User: The target is ubiquitin conjugating enzyme E2 A: MSTPARRRLMRDFKRPEGTPFEDGTFKLTIEFTEEYPNKPPTVRFISKMFHPNVYADGSICLDILQNRWSPTYDVSSILTSIQSLLDEPNPNSPANSQAAQLYQENKREYEKRVSAIVEQSWRDC
The starting nanobody is: QVQLVESGGGLVQAGGSLRLSCAASGRSISSFTMGWYRQAPGKQRELVAAINSRGYTDYGDFVKGRFTISRGNAKNTVYLQMNSLSVEDTAVYYCAAEEIVRLRGRGKAEASLIYWGQGTQVTVSS

Folding the sequences together gives this model.
């Protein structure tokens, strides 16, 4: 019967999905050369990061900055895509294997590690 | 977006002077921090001079009072007056514009957007 199926129990499913990053203040550099917009800008986090798709040097494993770049993308598109990536890591593009493993296998420890990075971001300002 | 085109470079004898210009298009530079950077072969790019939107300036230590950055907001142009040049000043000089953008409605991400020019060669002969 479709009515009982629609009563899926959603109690506590809505965890605070404002991601562990939502309170952080994170700084990036976006460098544009003469080749922009035909080639993507160079994007790096300056703030320390702990995220499955962010390398230790701050560079980002994100397809729109690489092989899926389009000359129609602007700064707003880039920043929105980065924000979405922070909220929903891509398991197919691991740049930080420890973060990727925790995200998949131990979400509470992942969130604990991210919370420490968020707190550090306040001091790095 | 902003596009930056440097001019005024060239060959100059030691002790001479050059004035570099950086013409901006696409947007007004009045709200940007503008800067000049240089890169000699085999060296890292280094700050020469910067001027923020309020007119405060900063200079690399090697400048030693010889260079002056200024902005002509009405002409959407930033300048670098270089005096008492020496062979150590030989480099490609780049104009840069920097602005800070905050991501709205999604927390507190800040991006430092840096727009680079193509560069202009300055060569100082002895």
């Amino acid at each position: 019967m479709s009515t009982p199926a629609r009563r899926r129990l959603m109690r506590d499913f809505k965890r605070p999905e404002g991601t562990p990053f939502e309170d952080g203040t994170f700084k990036l550099t976006i460098e544009f050369t003469e080749e922009y917009p035909n080639k993507p800008p160079t994007v790096r986090f300056i703030s320390k990061m702990f995220h499955p798709n962010v390398y230790a040097d701050g560079s980002i494993c994100l397809d729109i900055l690489q092989n899926r770049w389009s000359p129609t993308y602007d700064v707003s598109s880039i920043l929105t895509s980065i924000q979405s990536l922070l909220d929903e890591p891509n398991p197919n593009s691991p740049a930080n294997s420890q973060a990727a493993q925790l995200y998949q296998e131990n979400k509470r420890e992942y969130e604990k590690r991210v919370s420490a990075i968020v707190e550090q971001s306040w001091r790095d300002c | 977006q902003v596009q930056l085109v440097e001019s005024g470079g060239g060959l100059v004898q030691a002790g001479g002077s050059l004035r570099l210009s950086c013409a901006a298009s696409g947007r007004s530079i009045s709200s940007f921090t503008m800067g000049w950077y240089r890169q000699a072969p085999g060296k890292q790019r280094e700050l020469v001079a910067a001027i923020n939107s309020r007119g405060y300036t900063d200079y690399g230590d090697f400048v030693k009072g010889r260079f002056t950055i200024s902005r002509g907001n009405a002409k959407n142009t930033v300048y670098l007056q270089m005096n008492s040049l020496s062979v150590e000043d030989t480099a490609v000089y780049y104009c840069a514009a920097e602005e800070i953008v905050r991501l709205r409605g999604r927390g507190k991400a800040e991006a430092s957007l840096i727009y680079w020019g193509q560069g202009t060669q300055v060569t100082v002969s002895s």
Where do they meet?

Advisor: The binder's CDR3 pairs backbone to backbone with the target strand from T25 to F32, and also touches the target's helical residues V75, L79 and Q83. Numbering is sequential along each chain. All structures and outcomes here are computed, with no experimental confirmation.

User: Say the first round changes A to I at binder position 111. Gain, loss, or no real change?

Advisor: A predicted gain, carried forward. A111 touches target L28, I30 and L79, whereas I111 keeps I30 and L79. The pose shifts, and binder L103 and R106 lose their helix contacts. Isoleucine may fill the hydrophobic space better, but the contacts alone don't explain the gain.

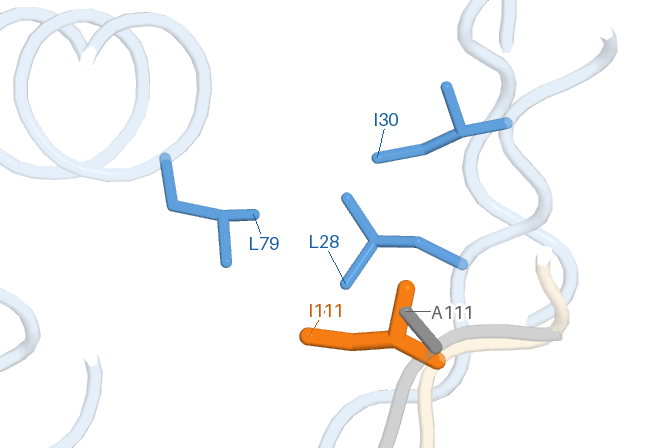
A to I at position 111, old side chain gray and new orange, with target L28, I30 and L79 in blue. Throughout, dashed lines are the polar contacts of just the one model drawn; the text goes by what most predictions agree on, which may be fewer bonds.

User: Suppose we change I to L at position 114. Is the binder poorer?

Advisor: Yes, it is predicted to be far poorer. I114 makes backbone hydrogen bonds with target I30 and F32 and rests against E31. With leucine, no reliable complex emerges. Isoleucine's beta-branching may help hold the strand shape.

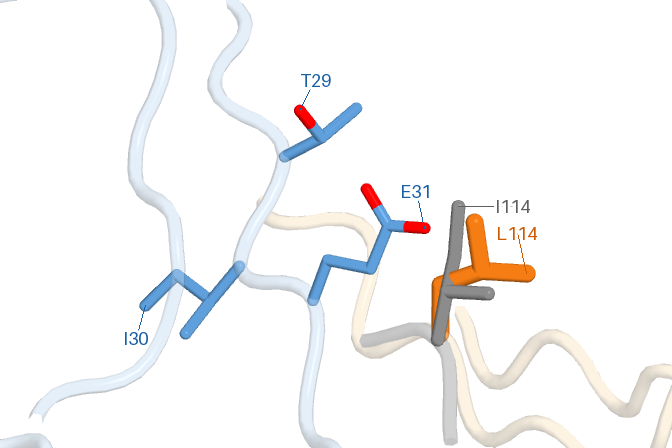
I to L at position 114, near target T29, I30 and E31.

User: Summarise the consequence of L to Y at position 113.

Advisor: Sharply reduced predicted binding. L113 nestles against target I30 and F32, where tyrosine is probably too bulky or polar. The variant has no dependable placement.

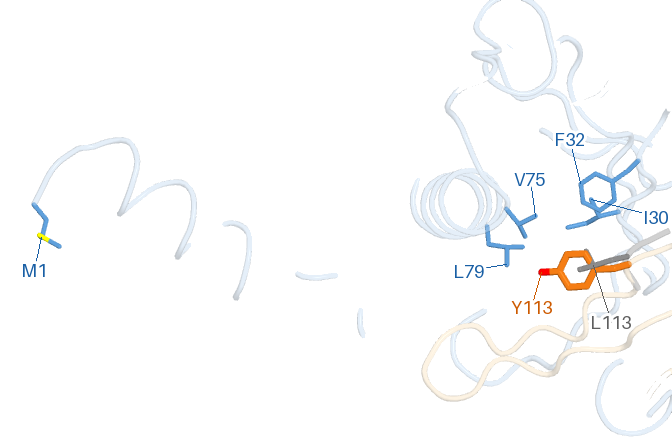
L to Y at position 113, near target I30, F32, V75 and L79.

User: How does I to G at position 114 rank against the best design so far?

Advisor: Far below it in the predictions, with the pose uncertain. Glycine could offer the same backbone bonds, but it has no side chain to lay against target E31, and its flexibility may loosen the strand.

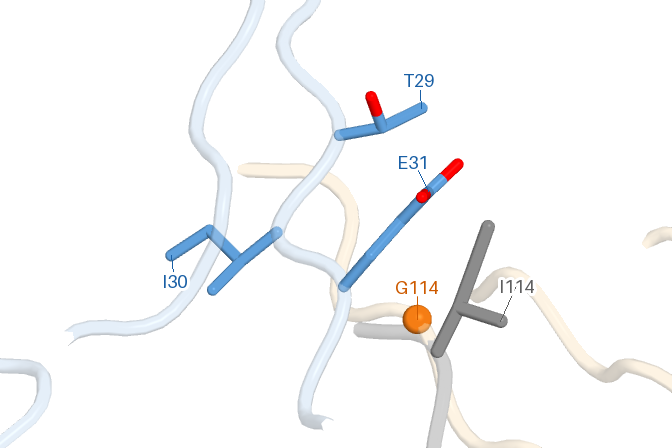
I to G at position 114, beside target T29, I30 and E31.

User: Give me a call on I to E at position 114: keep, cut, or indifferent?

Advisor: Cut; modelled binding worsens greatly, leaving no trustworthy pose. Glutamate may repel target E31, though charge cannot explain leucine or glycine. All three lack beta-branching.

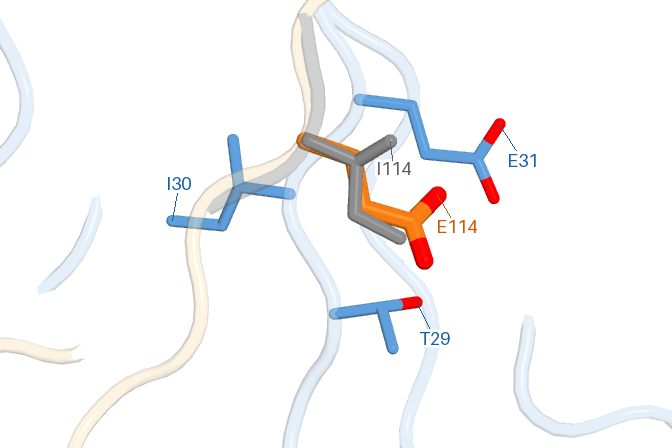
I to E at position 114, overlaid on the earlier pose with target T29, I30 and E31.

User: Is binding preserved with Y to A at position 115?

Advisor: No, it is predicted to fall steeply. Y115 lies against target F32, and with alanine the binder has no clear placement, suggesting that the aromatic contact anchors it.

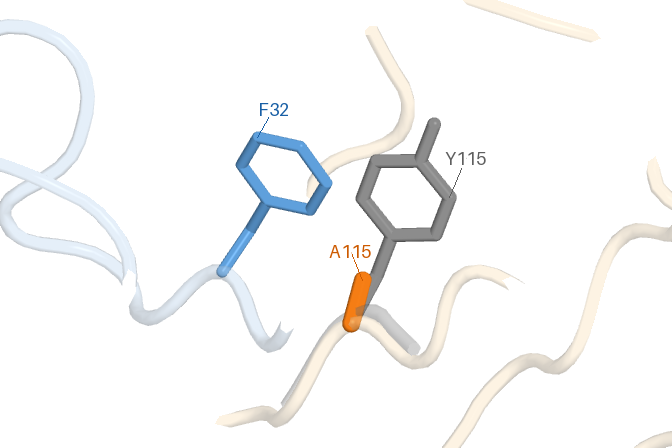
Y to A at position 115, overlaid on the earlier pose with target F32.

User: Say we change A to L at position 109. Gain, loss, or no real change?

Advisor: A computed gain, so it joins I111 in the best design so far. A109 touches target F13; in a shifted pose, L109 meets L28 and Q83 instead. Binder L103 regains target L79, while binder E110 loses a salt bridge to target K27. Leucine plausibly fills space between strand and helix.

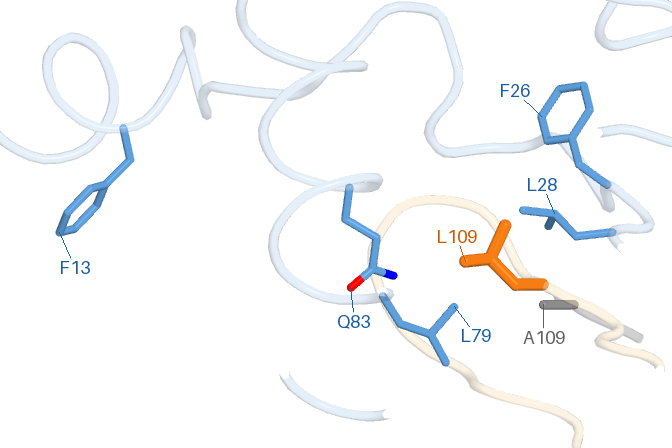
A to L at position 109, among target F13, F26, L28, L79 and Q83.

User: Suppose S to P at position 112 is present. Does the binder get poorer?

Advisor: Yes, far poorer by prediction, with no convincing complex. S112 touches target T29 and pairs with the backbone of L28 and I30. Proline lacks the amide hydrogen and probably breaks that pairing.

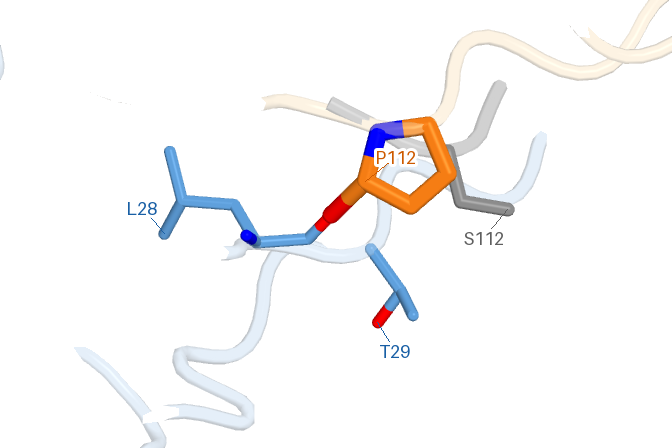
S to P at position 112, beside target L28 and T29.

User: With L109 now in place, summarise L to Y at position 113.

Advisor: Greatly reduced predicted binding again. L113 now contacts target V75 as well as I30 and F32, and tyrosine still yields no reliable pose. This pocket seems ill suited to it in either background.

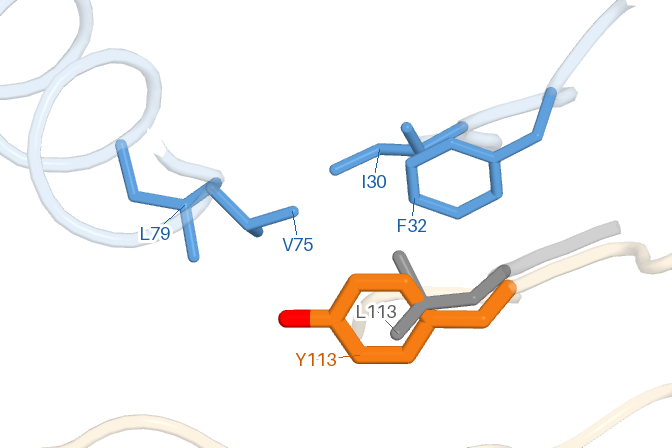
L to Y at position 113, among target I30, F32, V75 and L79.

User: Where does Y to D at position 115 rank?

Advisor: Far below the best design so far in modelled binding. A short, charged group replaces the ring that meets target F32, likely a poor partner for phenylalanine, and the pose becomes uncertain.

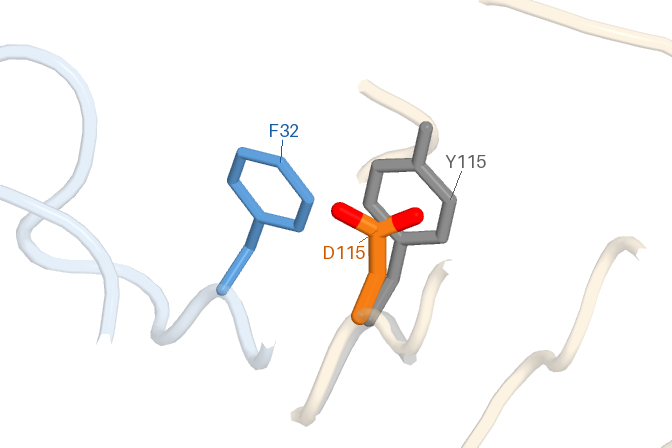
Y to D at position 115, overlaid on the earlier pose with target F32.

User: Keep, cut, or indifferent on Y to K at position 115?

Advisor: Cut; expected binding drops sharply, and no dependable pose remains. With alanine and both charges failing, the likely common cause is losing the ring against target F32.

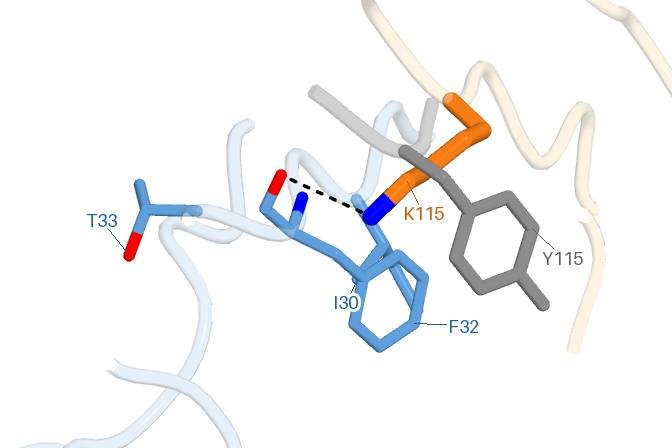
Y to K at position 115, near target I30, F32 and T33.

User: Is binding preserved in a round with G to I at position 107?

Advisor: Preserved and greatly improved in the predictions, so the edit stays. G107 offers only a backbone hydrogen bond to target E22. I107 instead settles against T19, F21, F26 and L86, and binder R106 gains a backbone bond to target D23. Covering this largely hydrophobic patch probably drives the improvement.

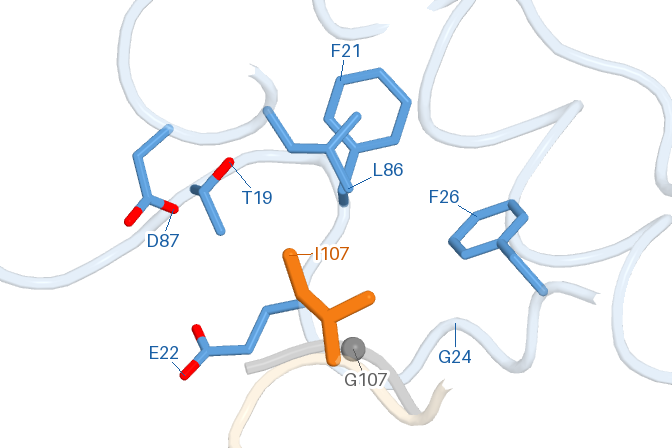
G to I at position 107, among target T19, F21, E22, F26 and L86.

User: Say we change R to G at position 106. Gain, loss, or no real change?

Advisor: A predicted loss. Glycine keeps the backbone bond to target D23 but gives up arginine's contact with E22 and salt bridge to D87. A positive charge appears to suit this acidic area.

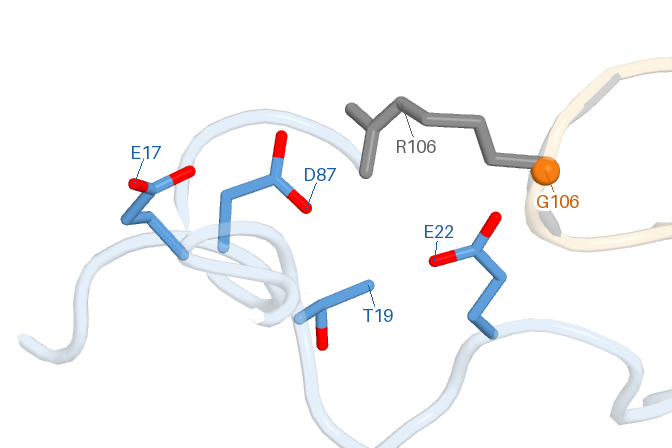
R to G at position 106, near target E17, T19, E22 and D87.

User: Would K to S at position 108 make a poorer binder?

Advisor: No, it is modelled as about equally good, so K108 stays. Either residue touches target T25 and pairs with the backbone of G24 and F26, which may matter more than the side chain. Binder L103 loses target L79 at no evident cost.

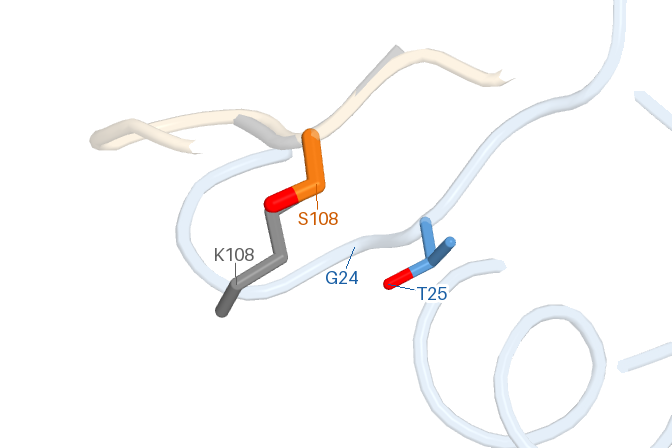
K to S at position 108, beside target G24 and T25.

User: How does S to Y at position 112 rank?

Advisor: Level with the best design so far in predicted binding, so S112 stays. Tyrosine retains the backbone bonds to target L28 and I30 and the T29 contact. It also reaches K27 and I46, without apparent benefit.

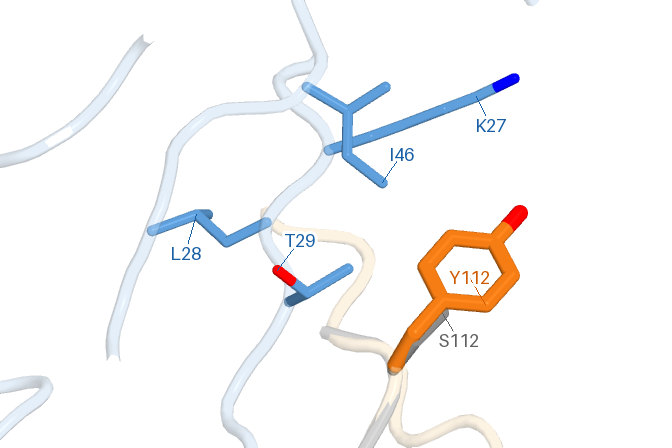
S to Y at position 112, near target K27, L28, T29 and I46.

User: Which design ranks best overall?

Advisor: The one carrying I107, L109 and I111, predicted to bind far better than the start, with a confidently modelled interface: QVQLVESGGGLVQAGGSLRLSCAASGRSISSFTMGWYRQAPGKQRELVAAINSRGYTDYGDFVKGRFTISRGNAKNTVYLQMNSLSVEDTAVYYCAAEEIVRLRGRIKLEISLIYWGQGTQVTVSS

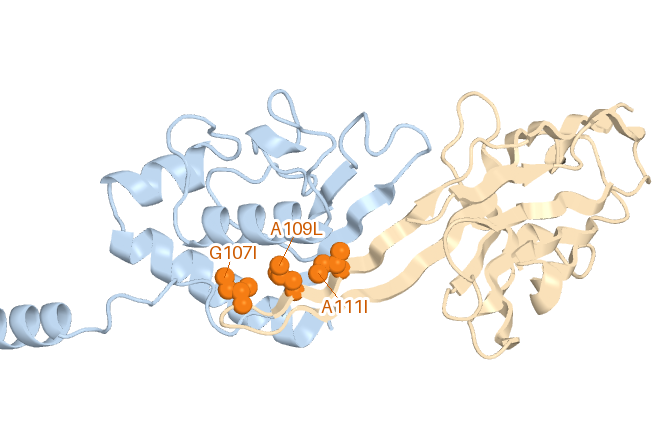
The final complex, target pale blue and binder pale orange, with side chains that differ from the start as orange spheres.

User: What does this target want from a binder?

Advisor: The predictions favor an extended CDR3 whose backbone pairs along target D23 to F32, with hydrophobic side chains at alternating positions. Binder I107 covers target F21, F26 and L86; L109 meets L28 and Q83; I111 meets I30 and L79; L113 fits against I30, F32 and V75; and aromatic Y115 rests on F32.

They also favor beta-branched isoleucine at binder position 114 and arginine at 106, opposite target D87. Positions 108 and 112 look more forgiving, provided backbone pairing survives. Avoid glycine at 106, proline at 112, tyrosine at 113, leucine, glycine or glutamate at 114, and small or charged residues at 115.